Nanobody swaps against a DUF167 domain-containing protein

The starting design is a nanobody that sits, mainly through CDR2, against a helix and a strand of a DUF167 domain-containing protein from the Parcubacteria group. All structures and binding effects described here are computed, and none has been measured.

Target sequence: MKEYRIKVLAEQKRESVERARDGRLLVSVNAKRVEGRANERARGLVAEFLSVPVCDVSIVRGHNLPTKTIRVRTA

Starting nanobody: QVQLVESGGGLVQAGGSLRLSCAASGYTSGINMMGWFRQAPGKEREGVAAMLWRSGATLYADSVKGRFTISRDKGKNTVYLQMDSLKPEDTATYYCAARIRDSSGNLVDHWGQGTQVTVSS

A model of the two together, with the target as the first chain:
């Protein structure tokens, strides 16, 4: 298992994944800032960026906060 | 059995624009990401811009953000790099790269042969 700190920016025109200097992933999503939608899209982009199944990517802390902890199953 | 074919390089004056293209052919069903790296003489190769292939989400190096735009034609497995406001420090060989999951499930990086971009002052 590997954990990532991410910051999710909702309601963005362009979607992106960037690495910040502090080690967080900055994940911009074109999803509304409503429960579940931005989180689900961020899981999808992180899964694609890491090339793992989305079912292996979970938010384990910060569901209702912009900065979240993601846990990734690595085998 | 994957080939990446770049085009669009050349010589341009500072402040000018160029548009690079790269088409992937062969076994391409597993494309995860396509994008561009560059290398100037005596320097390490660096990432410039990339696109996650399913989502279209982008990644940019800080040095090109706001000046370069990556785009794609997903049906042609082609990625484009629009380079505006070019500076002499953008002079480099630009390589197309693709990360592709092969039929065995392995992620493999593929590289084009490179195209020269020269920006004169």
């Amino acid at each position: 298992m590997k954990e990532y700190r991410i910051k999710v920016l909702a309601e963005q025109k362009r979607e992106s994944v960037e690495r910040a200097r502090d080690g967080r992933l900055l994940v911009s999503v074109n999803a509304k800032r409503v429960e579940g939608r931005a989180n689900e899209r961020a899981r999808g982009l992180v899964a694609e960026f890491l090339s793992v199944p989305v079912c292996d990517v979970s938010i384990v802390r910060g569901h209702n906060l912009p900065t979240k902890t993601i846990r990734v199953r690595t085998a | 059995q994957v080939q990446l074919v770049e085009s669009g390089g050349g010589l341009v004056q500072a402040g000018g624009s160029l548009r690079l293209s790269c088409a992937a052919s062969g076994y391409t069903s597993g494309i995860n990401m396509m994008g561009w790296f560059r290398q100037a003489p005596g320097k390490e190769r660096e990432g410039v811009a990339a696109m996650l292939w399913r989502s279209g989400a982008t990644l940019y190096a800080d040095s090109v953000k706001g000046r370069f735009t990556i785009s794609r034609d997903k049906g042609k497995n082609t990625v484009y790099l629009q380079m505006d406001s070019l500076k002499p420090e953008d002079t480099a060989t630009y390589y197309c790269a693709a990360r592709i999951r092969d039929s065995s499930g392995n992620l493999v990086d593929h590289w084009g042969q490179g195209t020269q971009v020269t920006v004169s002052s």

Numbering is sequential along each chain, with no antibody scheme applied. The backbones of binder W53, R54 and S55 hydrogen-bond to target E48 on the helix, and binder L52 rests against target E48 and F49. Binder T58 pairs with the target strand at E15 and V17, while framework K65 forms a salt bridge with target E18. From CDR3, R101 and L107 reach target S51, just beyond the helix. Every swap is in the binder, and each trial is built on and compared with the running best.

Trial 1. S55V replaces a CDR2 serine that hydrogen-bonds to target E48 through both backbone and side chain. The design ranks far worse, and no reliable pose emerges. Valine has no hydroxyl to offer the carboxylate, and its branched side chain may also crowd the loop.

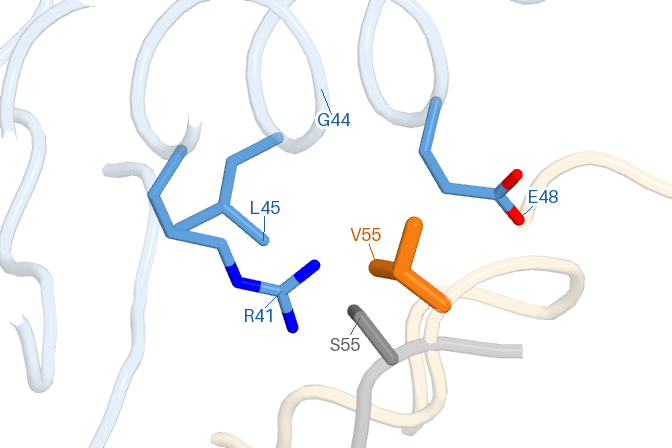
S55V beside target R41, L45 and E48, with the old side chain gray, the new one orange and target residues blue. Here and below, any dashes link polar atoms that lie close in one sampled model; the text counts only contacts that most of the models share.

Trial 2. R54H changes the neighboring residue, whose backbone bonds to target E48. The ranking is essentially unchanged, so the starting design remains the running best. Histidine makes the same bond, which probably explains the tolerance: a main-chain contact does not require arginine.

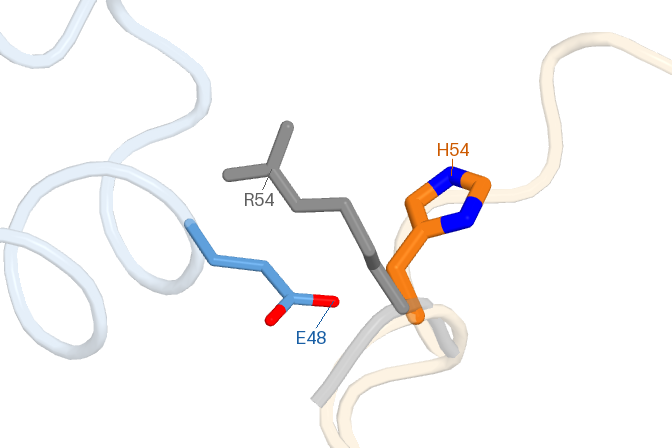
R54H next to target E48.

Trial 3. L52F enlarges the leucine lying against target E48 and F49. This is predicted to destabilize the complex severely. The binder has no dependable placement, perhaps because a rigid ring cannot fit where leucine meets the helix.

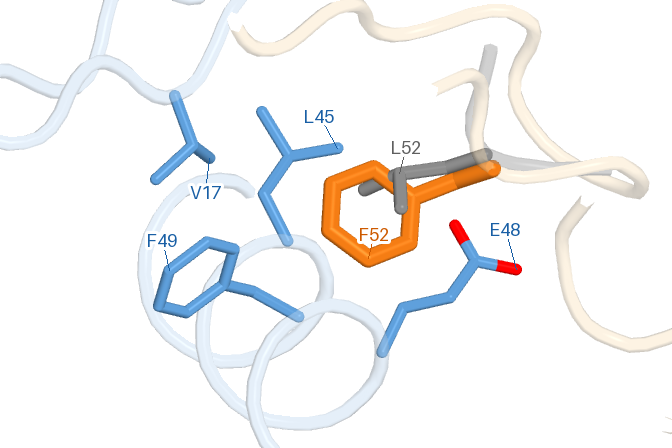
L52F among target V17, L45, E48 and F49.

Trial 4. L52F+T58E repeats that swap at the target E48 and F49 contact and also replaces the threonine paired with target E15 and V17. The pair ranks far worse, again without a trustworthy pose. L52F did as much alone, so little can be learned about glutamate at 58.

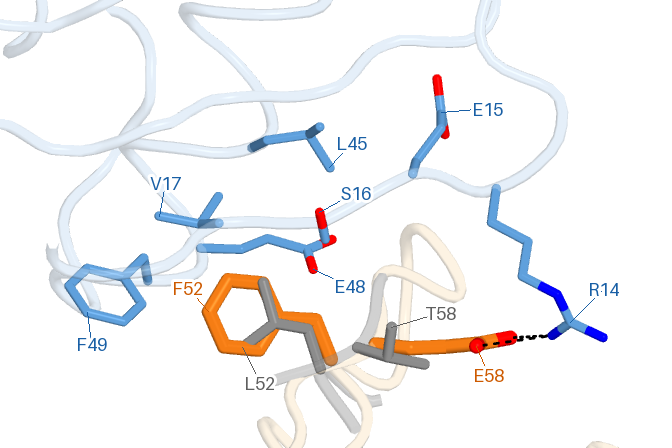
L52F+T58E with target R14 through V17, L45, E48 and F49.

Trial 5. R54K+T58F alters two residues that bind through their backbones, 54 to target E48 and 58 to target E15 and V17. Together they are predicted to boost binding, and they become the running best. The backbone bonds survive, F58 now lies across target R14, E15 and S16, and binder A57 picks up target S16. The ring's added coverage of the strand is a plausible cause, though its effect is not separated from that of K54.

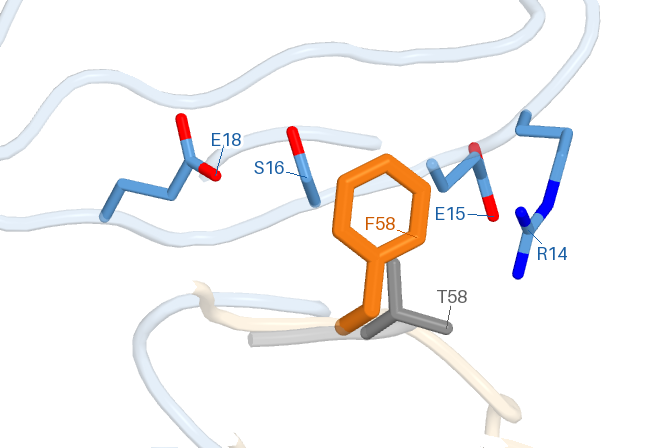
T58F alongside target R14, E15, S16 and E18.

Trial 6. N32L+D109I replaces a CDR1 asparagine bonded to the backbone of target E48 and a CDR3 aspartate with no lasting target contact. The design ranks better, and both swaps carry forward. L32 only grazes target E48 and S51, and I109 makes no steady contact. Elsewhere, binder R99 gains hydrogen bonds to target S51 and the F49 backbone, while binder R101 keeps only its bond to the S51 backbone and A57 loses target S16. The benefit may be indirect, through a repositioned R99, and cannot be assigned to either swap.

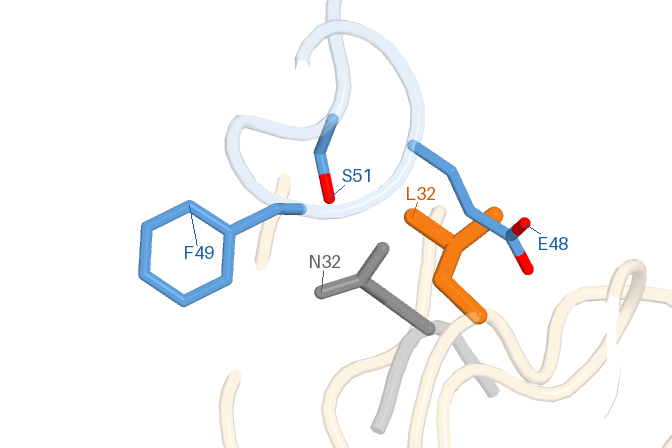
N32L near target E48, F49 and S51.

Trial 7. A57Y puts tyrosine in place of the alanine touching target E15. Binding is predicted to diminish sharply, and the pose becomes uncertain. This residue sits close to both strand and helix, where there is probably too little room for a ring.

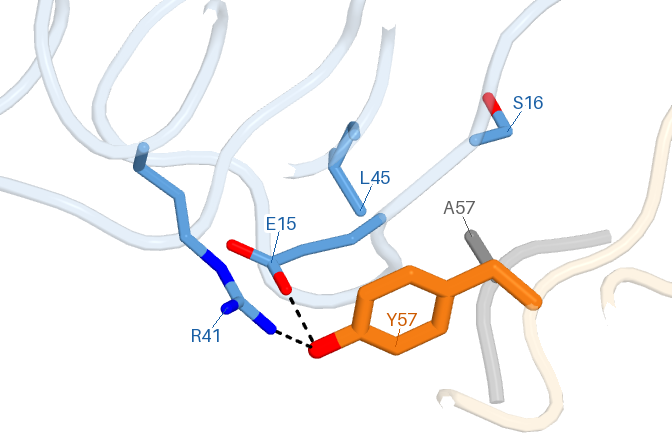
A57Y with target E15, S16, R41 and L45.

Trial 8. L52Y+S55G changes the leucine against target E48 and F49 along with the serine bonded to target E48. The result ranks far worse and yields no convincing pose. Either swap could be responsible, since tyrosine brings back aromatic bulk at 52 and glycine removes the hydroxyl at 55.

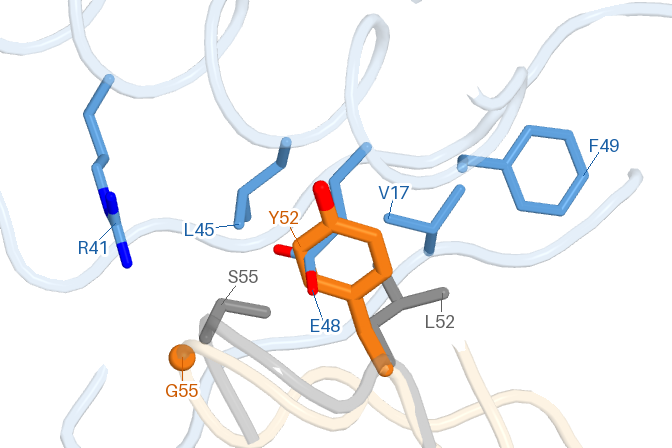
L52Y+S55G laid onto the earlier design's pose, near target V17, R41, L45, E48 and F49.

Trial 9. L59A shortens a leucine that contacts target V17 and F49. The swap is predicted to stabilize the complex and joins the running best. Alanine gives up those contacts and touches target E18 instead. Binder Y60 gains a backbone hydrogen bond to target E18, and A57 regains target S16. The smaller side chain seems to let this stretch settle closer to the strand, outweighing the lost hydrophobic contact.

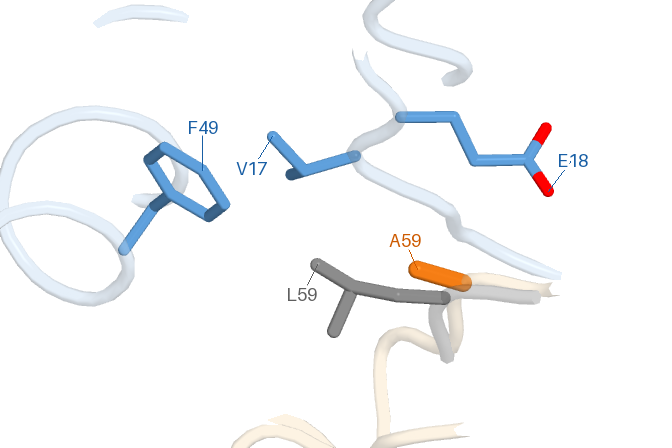
L59A beside target V17, E18 and F49.

Trial 10. A59M+R101H replaces the alanine at target E18 and the arginine bonded to the backbone of target S51. This combination ranks worse and is dropped. M59 reaches target V17 and F49 as leucine did, binder A57 loses target S16, and H101 holds no stable contact. Renewed bulk at 59, the missing arginine bond, or both could account for the decline.

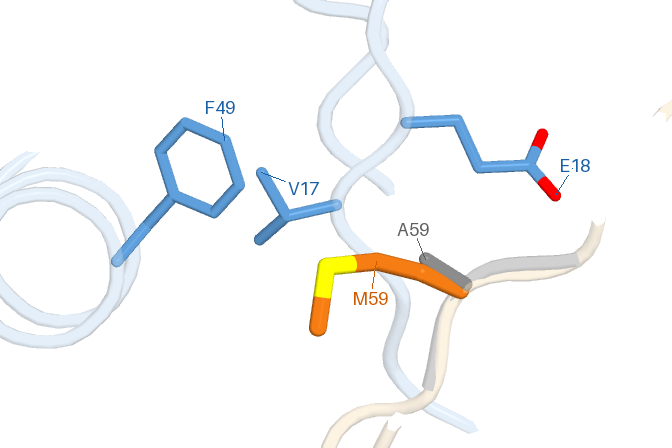
A59M beside target V17, E18 and F49.

Trial 11. L107Y swaps the CDR3 leucine resting on target S51. It is predicted to diminish binding greatly. Tyrosine still touches target S51 and even adds a hydrogen bond to its backbone, while binder A59 loses target E18. The ring may shift the binder's seating, but these contacts do not explain so large a drop.

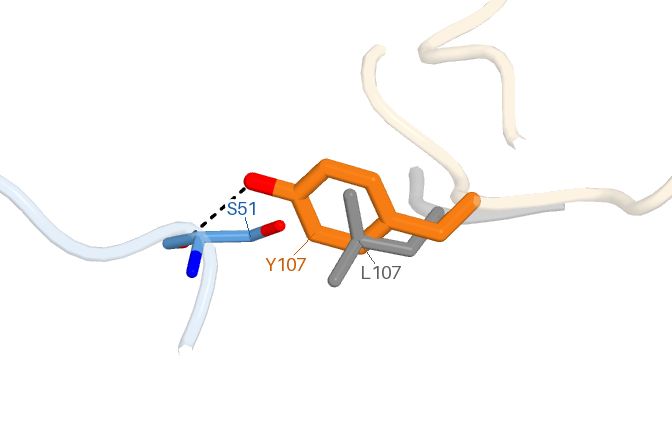
L107Y next to target S51.

Trial 12. L32K+L107I changes the leucine that skims target E48 and S51 and the leucine lying on target S51. The design ranks far worse. K32 stays at the margin, forming no salt bridge with target E48, and I107 only brushes target S51. Looser packing at 107 or an unpartnered charge at 32 may be the cost.

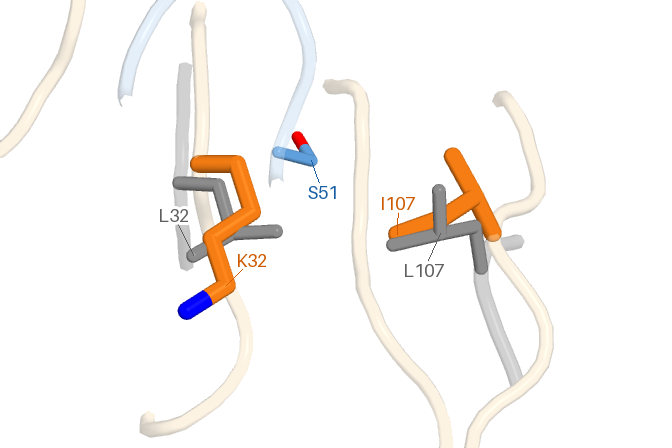
L32K+L107I around target S51.

Trial 13. F58T+A59L restores the starting residues in place of the ring over target R14 through S16 and the alanine at target E18. The reversal is predicted to destabilize the complex. T58 keeps its backbone pairing but loses the ring's packing, and L59 returns to target V17 and F49. Binder K65 gains packing on target E18, but binder Y60 loses its bond there and A57 loses target S16. This supports the idea that F58 and A59 together suit the strand.

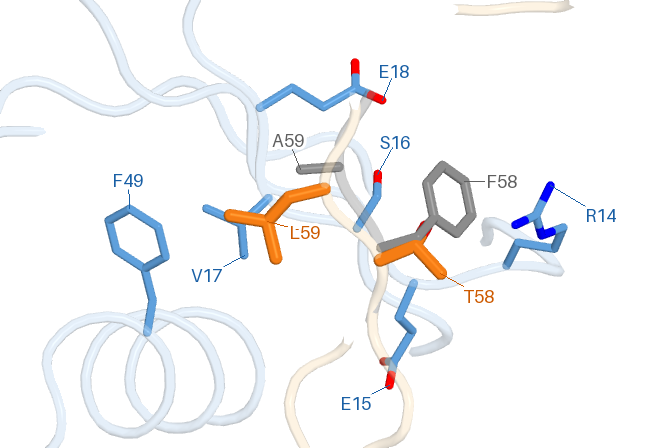
F58T+A59L along target R14 through E18, with F49.

Trial 14. S55I+A59N replaces the serine bonded to target E48 and the alanine touching target E18. The variant ranks far worse. It adopts a different pose, with I55 just reaching target R19 and N59 against target F49 and L50. Losing the serine's hold on the helix is a likely cause, as in trial 1, though asparagine may contribute.

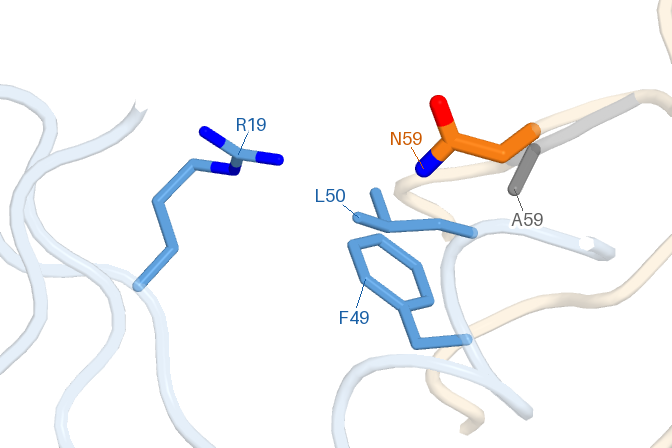
A59N with target R19, F49 and L50, the old binder laid onto the new pose.

Trial 15. F58T+R99L removes the ring over target R14 through S16 and the arginine bonded to target S51 and the F49 backbone. A large loss of binding is predicted, with no well-defined pose. Threonine at 58 supported a pose in other designs, so suspicion falls on R99L, whose side chain cannot make those bonds, although it is not tested alone.

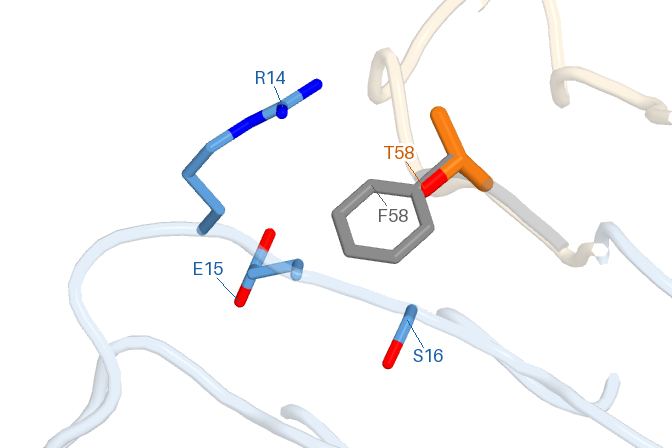
F58T laid onto the earlier design's pose, beside target R14, E15 and S16.

Trial 16. K54R+I109D reverts the lysine whose backbone bonds to target E48 and the isoleucine that has no steady target contact. The pair ranks worse and is not kept. R54 makes the same backbone bond and D109 also lacks a steady contact, so the contacts leave the difference unexplained.

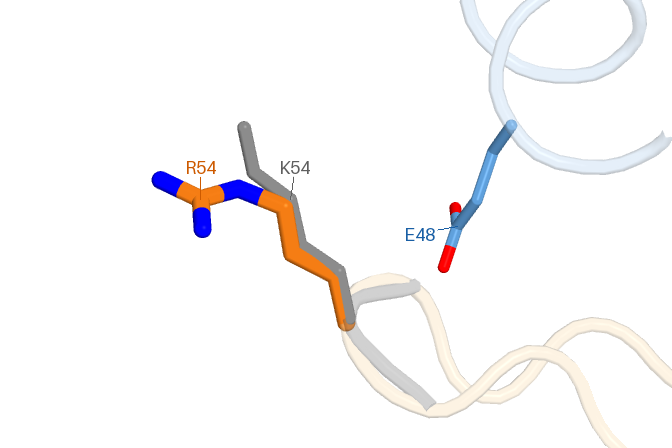
K54R next to target E48.

The best design overall comes from trial 9 and carries N32L+R54K+T58F+L59A+D109I. It ranks far better than the start, and its interface is predicted with confidence.

Final nanobody: QVQLVESGGGLVQAGGSLRLSCAASGYTSGILMMGWFRQAPGKEREGVAAMLWKSGAFAYADSVKGRFTISRDKGKNTVYLQMDSLKPEDTATYYCAARIRDSSGNLVIHWGQGTQVTVSS

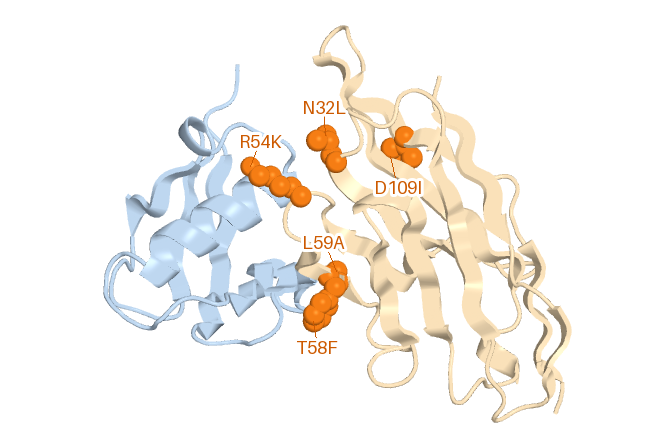
The whole final complex, with the target pale blue, the binder pale orange and side chains that differ from the start as orange spheres.

On the helix, the predictions favor holding target E48 with the backbone of binder residues 53 to 55 and a small hydroxyl side chain, serine, at 55. Leucine suits binder position 52 against target E48 and F49. Position 54 is more permissive, with lysine in the best design.

Along the strand, they favor backbone pairing with target E15, V17 and E18, supported by phenylalanine at binder 58 and small alanines at 57 and 59. Binder K65 supplies a positive partner for target E18.

Around target S51, the favored arrangement has arginines at binder 99 and 101 as hydrogen-bond donors and leucine at 107 for packing, though the arginines were changed only in pairs with other swaps. L32 and I109 accompany this arrangement with little or no direct contact.

The predictions argue against aromatic rings at binder 52, 57 and 107, branched hydrophobic residues at 55, and long side chains at 59. Extra contacts alone are a poor guide here, and side chains that leave CDR2 room to lie close along the strand appear to matter more.